# Editing a minibinder against a Leviviricetes coat protein

How does a small helical protein grip a surface where greasy and charged side chains lie side by side? The site on this Leviviricetes coat protein is a patch of strands and loops that mixes isoleucine, proline and aromatic rings with arginines and acids. A binder has to cover the nonpolar parts without stranding a polar group away from water.

Every structure and binding verdict here comes from computation, and none from experiment.

The target sequence: MSIPNPLVITVNSVAKNLPRINMDNYGSEYYFADTTESWRVKIRHSQESPGKDGVALDRHNVELTHVVYATGSAAAITTQVYTVLRDNPQFSTAVQLGYLQAALDTLVDATFAGYLFGWQS

The starting binder, 68 residues long: SEQREAAAREVMEIIEEMFKDFEKNPEDYDETGKAYTIESMEILLNGFGSYLSEEDYNLVLEMIEAIQ

Co-folded model of the target and the binder:
């Protein structure tokens, strides 16, 4: 199985269909644009060298980039979200999803996100 | 408009990348994948085509035809 083409992301209840623009054994890029904005998702995979315990962690990076193009008096706006999962391949998929779920559920909670945007810690 | 012109130049590079990905990996493109790739190229061509040379515009049309 592979990552879908197009990759669909939903932003504020609007589906964005991002066709693939390149791929190799270690990642891919997906891209959509019109005259007002562009969306890019970049996916990369790598494996870290084994530590003293003999375990090599896998890294999975997903980067979403959104650009709203400049207009007459408004400058361009670029926004990015990075997610990096450093993953122990000795754990089951269910355990790995649990880690990802815990982090992302916290971040997308509206109250918690509001604290982050307000620079609270 | 300078941002728009820079975006239009990037558009041709992106369309070329999409086509190269199709050529290198045709087995990854079922009818749905082809349709969305073509639609994306058409949206870009309709939105930015006036900033492309006639040669590049026609090249994009040839790429779209070749994917179908």
């Amino acid at each position: 199985m592979s990552i879908p083409n197009p990759l669909v992301i939903t932003v504020n209840s609007v589906a964005k269909n991002l066709p693939r623009i390149n791929m190799d054994n270690y990642g891919s890029e997906y891209y959509f644009a019109d005259t007002t904005e562009s969306w890019r998702v970049k996916i990369r995979h790598s494996q870290e060298s084994p530590g003293k315990d003999g375990v090599a962690l896998d890294r999975h990076n997903v980067e979403l980039t959104h650009v709203v193009y400049a207009t007459g008096s408004a400058a361009a706006i670029t926004t990015q979200v990075y997610t990096v999962l450093r993953d122990n391949p000795q754990f089951s998929t269910a355990v790995q999803l649990g880690y990802l779920q815990a982090a992302l559920d916290t971040l997308v909670d509206a109250t918690f996100a509001g604290y982050l945007f307000g620079w609270q810690s | 408009s300078e941002q728009r012109e820079a975006a239009a130049r990037e558009v041709m590079e992106i369309i070329e990348e999409m086509f190269k990905d199709f050529e290198k990996n045709p087995e990854d493109y079922d009818e749905t994948g082809k349709a969305y790739t073509i639609e994306s190229m058409e949206i870009l061509l309709n939105g930015f085509g006036s900033y492309l040379s006639e040669e590049d515009y026609n090249l994009v049309l040839e790429m779209i035809e070749a994917i179908q």

Each trial makes one edit to the template, the best design up to that point. Edits always name binder residues.

## E17->Q

Following E17->Q, how does the binder compare with the template? It is predicted to bind far worse. In the template, E17 on helix 1 lies against target I21, while the variant has no reliable placement on the target. Glutamine keeps the shape and drops the charge, and the contacts do not explain why that costs so much.

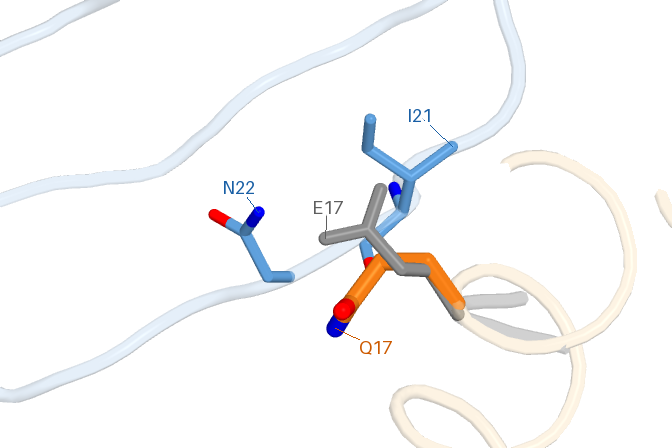
E17->Q laid onto the earlier pose near target I21 and N22, with the old side chain gray, the new one orange and target residues blue. Dashes in these pictures mark polar contacts in a single prediction; the discussion ignores those that don't recur across predictions.

## Y36->K

Would Y36->K be a step backward? Yes, predicted binding worsens. Y36, on helix 2, rests against target P6 and N17, and with lysine the model cannot settle on a complex. A flexible, positively charged side chain may be a poor match for this spot.

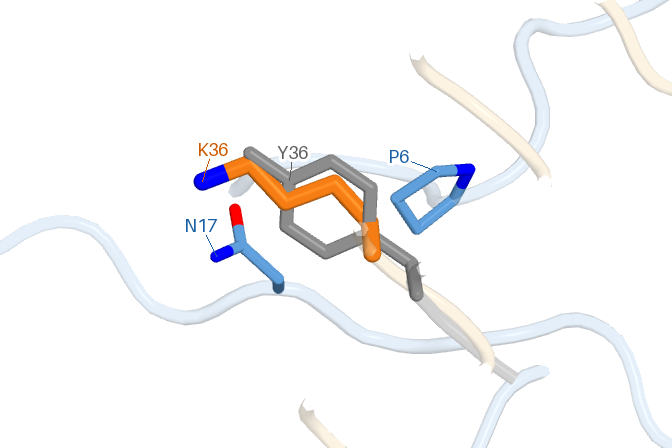
Y36->K beside target P6 and N17.

## D28->Q

Is complex formation favored or disfavored by D28->Q? Strongly disfavored, by prediction. D28, in the binder's loop, lies against target R20 and forms a salt bridge with it. Neutral glutamine cannot supply that charge pairing, which may be why no dependable pose emerges.

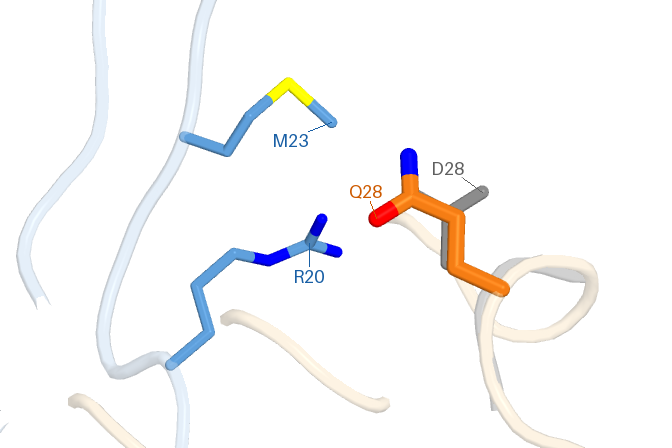
D28->Q laid onto the earlier pose near target R20 and M23.

## D28->V

After D28->V, does the binder hold the target more or less avidly? Less avidly, the prediction suggests. Valine is close to aspartate in size but offers target R20 no charge, and the pose is again uncertain. Filling the space is apparently not enough.

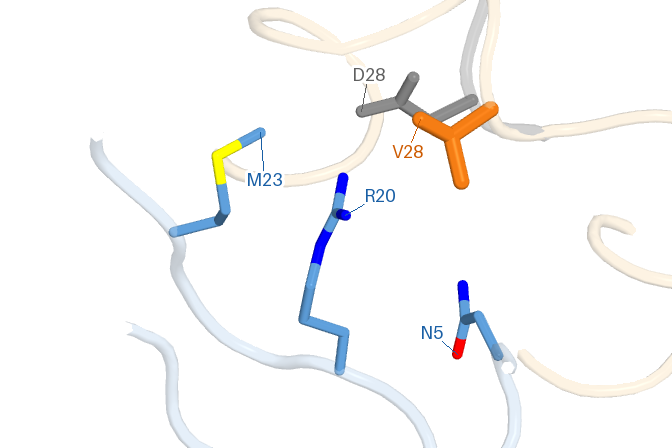
D28->V laid onto the earlier pose near target N5, R20 and M23.

## E10->A

Would swapping the template for the E10->A variant improve our hit? No, it is a predicted setback. E10 on helix 1 forms a salt bridge with target R40, and the variant finds no convincing pose. Alanine suits a helix, so the likelier cost is the missing acid.

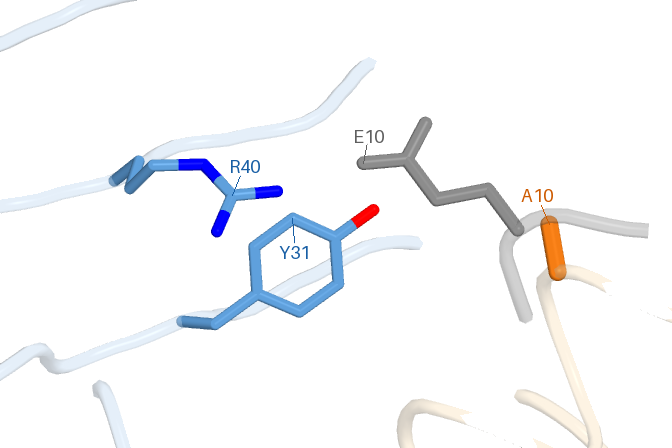
E10->A beside target Y31 and R40.

## I14->Y

In terms of predicted binding, is I14->Y an improvement or a regression? A large regression. I14 on helix 1 nestles against target I21 and Y31, whereas the tyrosine variant cannot be placed reliably. A long ring with a polar tip probably overfills this nonpolar space.

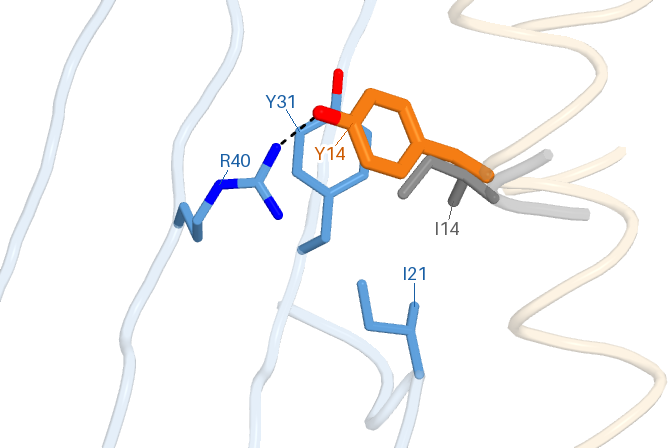
I14->Y beside target I21, Y31 and R40.

## Y29->M

How does the binder compare with the template following Y29->M? It is expected to bind worse. Y29, in the loop, only grazes target N5 and R20, yet methionine leaves the pose in doubt. Such light contact explains little, though the ring may support the loop that carries D28.

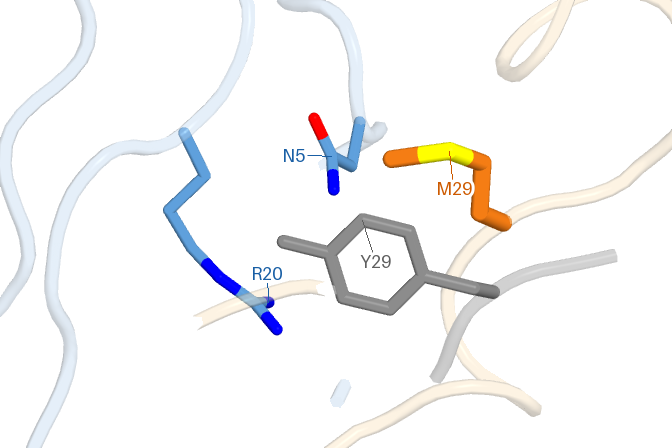
Y29->M beside target N5 and R20.

## E17->M

Would E17->M set this binder back? No, it is a predicted step forward. Methionine lies against target I21 as glutamate did, but offers it a nonpolar surface. Since neutral, polar glutamine fares badly here, the gain plausibly comes from hydrophobic character more than from removing the charge. M17 joins the template.

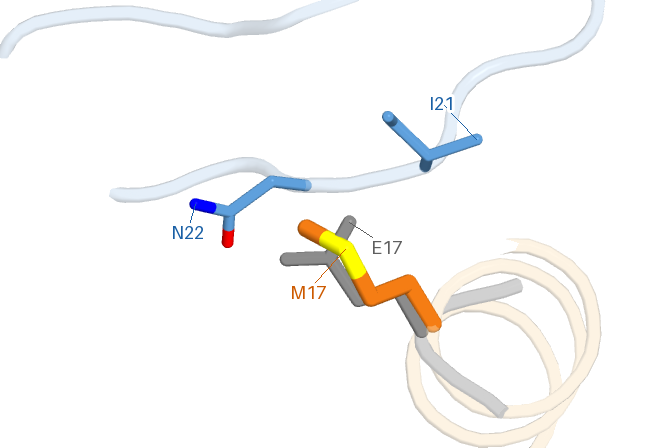
E17->M beside target I21 and N22.

## F48->V

Does F48->V favor or disfavor complex formation? The prediction disfavors it heavily. F48 on helix 2 covers target D34 and T35, and with valine no trustworthy complex appears. Valine probably lacks the reach and broad face of the ring, and it is also a poorer helix former.

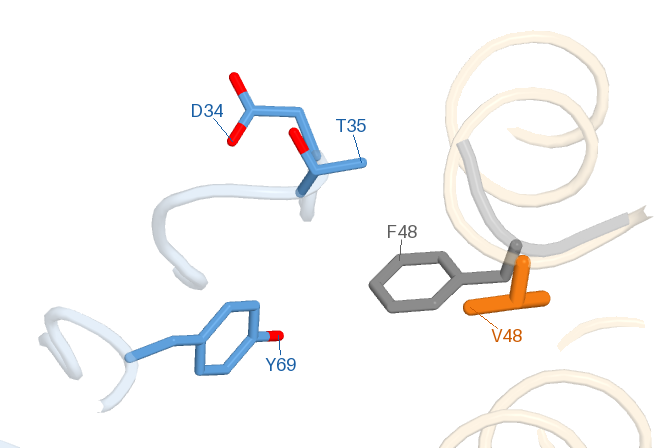
F48->V laid onto the earlier pose near target D34, T35 and Y69.

## D28->I

Does the binder hold on more or less avidly after D28->I? Far less avidly, as modelled. Isoleucine cannot reproduce the salt bridge to target R20, and the placement becomes unreliable. Glutamine, valine and isoleucine differ in size and polarity but all lack a negative charge, which points to the acid as what matters.

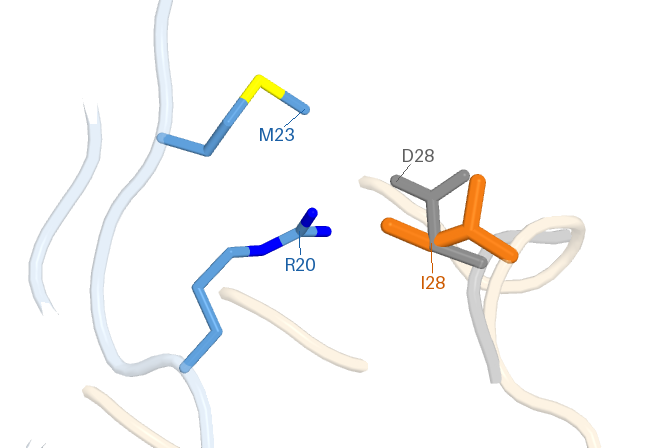
D28->I laid onto the earlier pose near target R20 and M23.

## Y29->R

Would trading the template for the Y29->R variant improve our hit? No, the predicted setback is large. Tyrosine's faint contacts with target N5 and R20 give way to an unresolved pose. Both methionine and arginine lose the ring that may brace the loop, and arginine could also repel target R20.

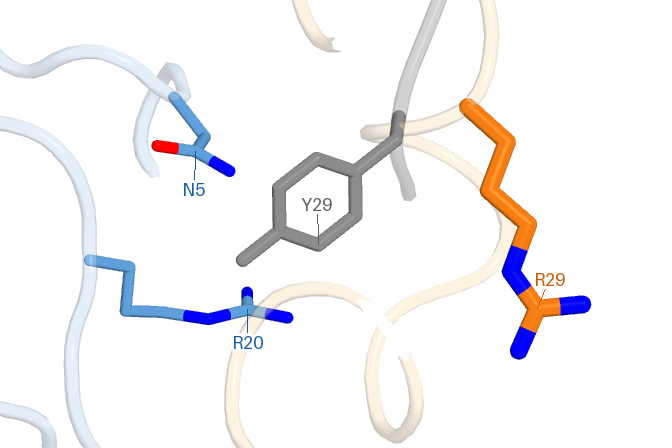
Y29->R beside target N5 and R20.

## V11->F

For predicted binding, is V11->F an improvement or a regression? An improvement. V11 on helix 1 makes no consistent contact with the target, while phenylalanine reaches target Y69. The added aromatic packing seems to outweigh binder F48 losing touch with target D34. F11 is carried forward alongside M17.

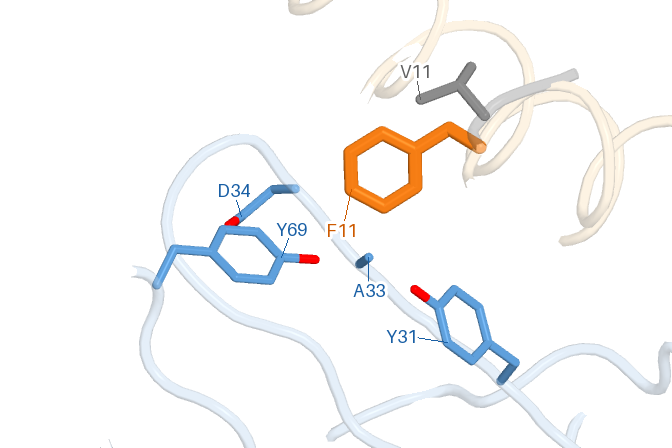
V11->F beside target Y31, A33, D34 and Y69.

## L44->K

Following L44->K, how does the binder measure up to the template? It is predicted to bind much worse. L44 on helix 2 sits against target A33, and the lysine variant has no settled pose. An alanine's methyl group offers nothing to offset a charge, so lysine may be paying to leave water.

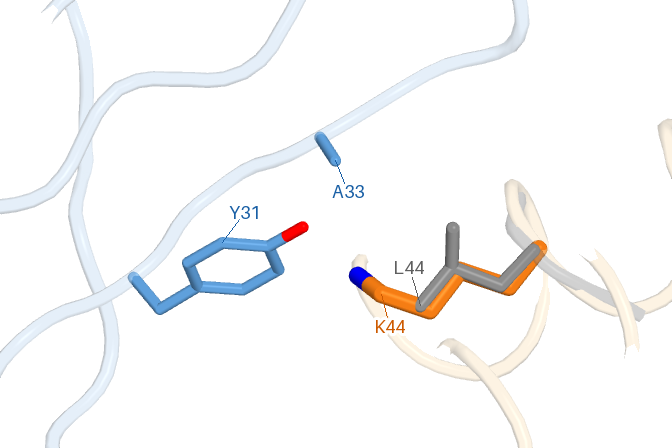
L44->K beside target Y31 and A33.

## S40->K

Would S40->K be a step backward? Yes, predicted binding worsens sharply. S40 on helix 2 just brushes target P19, Y31 and F32, and with lysine the complex is uncertain. Light contact need not mean spare room: a long, charged chain would probably crowd these largely nonpolar neighbors.

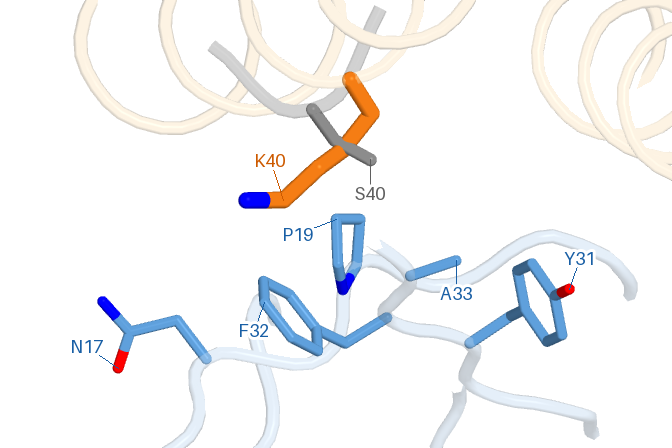
S40->K beside target N17, P19, Y31, F32 and A33.

## M18->K

Is complex formation favored or disfavored by M18->K? Strongly disfavored in the model. M18 on helix 1 presses on target P19 and I21, while the variant yields no credible placement. Lysine is similar in length, so the likely trouble is a positive charge on a greasy patch next to target R20.

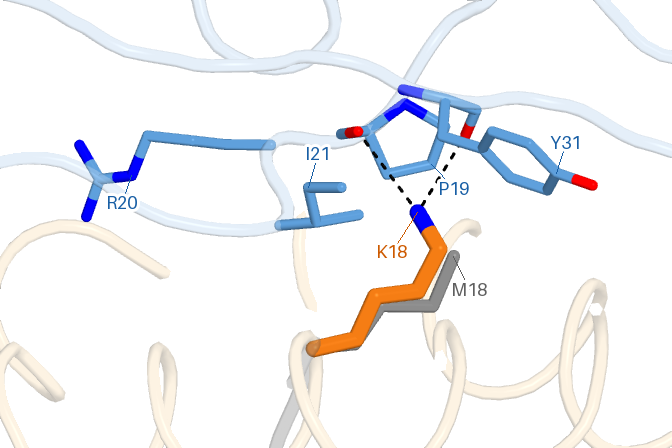
M18->K beside target P19, R20, I21 and Y31.

## Y36->E

After Y36->E, does the binder hold the target more or less avidly? Apparently neither, as predicted binding is about the same. Glutamate keeps the contacts with target P6 and N17 and adds a hydrogen bond to N17.

Elsewhere, binder Q3 and A7 meet target A70 and Y69, respectively, and binder F11 shifts from target Y69 to Y31. Binder D21 loses its packing against target R20, and binder L44 parts from target A33. These exchanges seem to cancel, and the template keeps Y36. The ring is evidently dispensable, so lysine's poorer showing may reflect its positive charge.

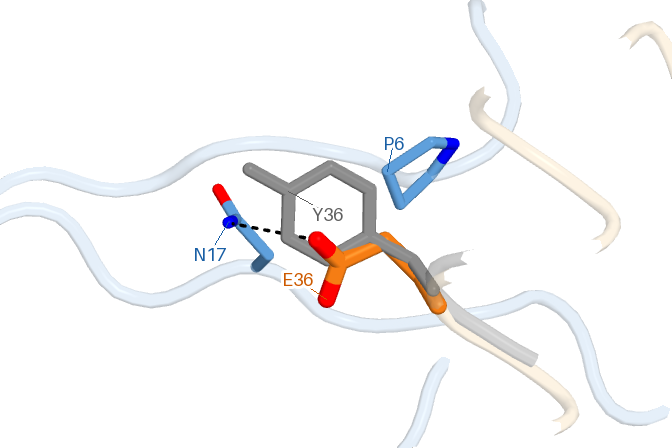
Y36->E beside target P6 and N17.

## G33->A

Would swapping the template for the G33->A variant improve our hit? Yes, the predicted improvement is large. Binder G33 on helix 2 only skims target N5 and P6, whereas alanine's methyl group settles against N5. Binder Q3 and A7 gain target A70 and Y69, binder F11 trades target Y69 for Y31, and binder L44 leaves target A33.

Those same shifts accompany Y36->E without a benefit, so they are unlikely to be the whole reason. The new methyl contact and alanine's steadying effect on a helix are plausible contributors. The edit joins the template.

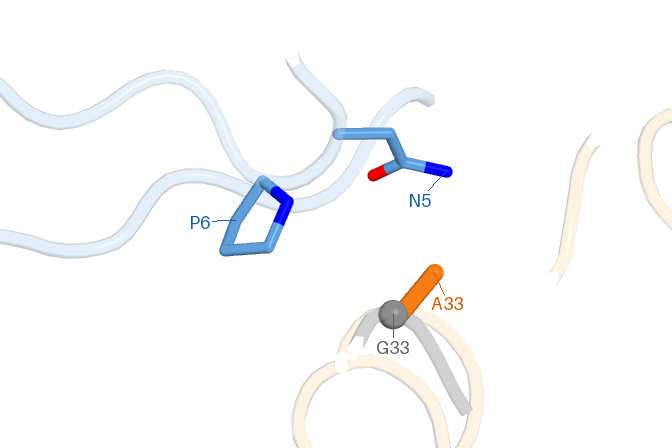
G33->A beside target N5 and P6.

## A7->L

In predicted binding, is A7->L an improvement or a regression? Neither, it performs on par. At this helix 1 position, leucine touches target Y69 just as alanine does. Binder F11 returns from target Y31 to Y69 and binder L44 regains target A33, but binder D21 loses target N22 and binder F48 loses target D34. The extra bulk seems only to redistribute contacts, and the template keeps A7.

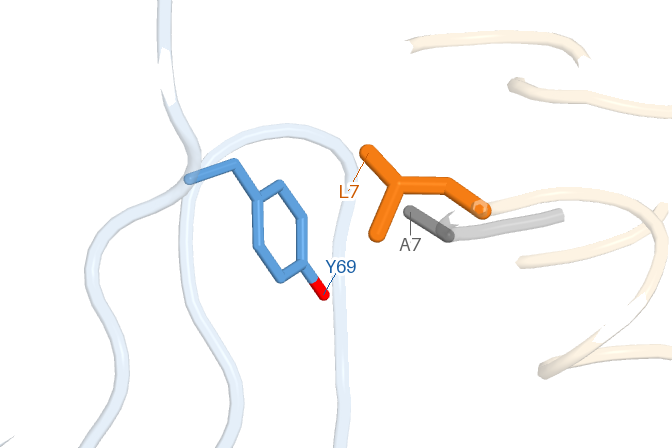
A7->L beside target Y69.

## The resulting design

Which design comes out best overall? The one carrying E17->M, V11->F and G33->A. It is predicted to bind far better than the starting binder, and its interface is modelled with confidence.

Its sequence: SEQREAAAREFMEIIEMMFKDFEKNPEDYDETAKAYTIESMEILLNGFGSYLSEEDYNLVLEMIEAIQ

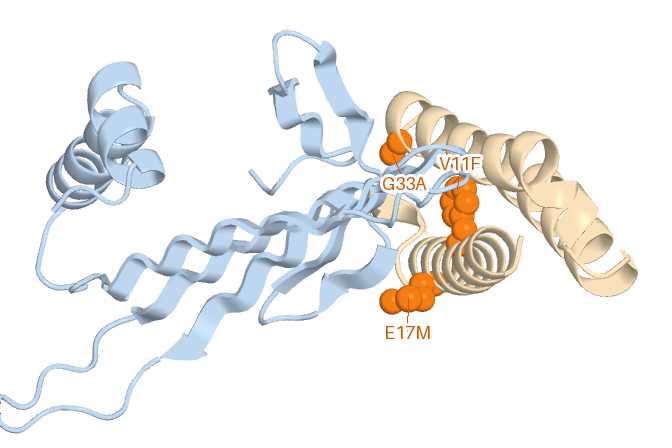
The whole final complex, with the target pale blue, the binder pale orange and the side chains that differ from the start as orange spheres.

## What does this target want from a binder?

The predictions favor a nonpolar face on helix 1. Binder I14, M17 and M18 gather around target I21, with I14 also touching target Y31 and M18 touching target P19. An aromatic ring at binder position 11 extends that face, finally resting on target Y31 and A33.

They also favor acids opposite the target's arginines. Binder D21 and D28 both pair with target R20, and every neutral replacement tried for D28 fares worse. Binder E10 appears worth keeping too, although its starting salt bridge to target R40 is not among the final contacts.

On helix 2, the predictions favor alanine over glycine at position 33, against target N5, and the large F48 over target D34 and T35. Binder I43 also contacts target F32 and D34, but no trial tests it. There is some latitude at binder position 36, which accepts tyrosine or glutamate, and at position 7, which accepts alanine or leucine.

The predictions weigh against a positive charge at binder positions 18, 29, 36, 40 and 44, tyrosine at 14, glutamine at 17 and valine at 48. They also favor leaving Y29 in place, even though it hardly meets the target.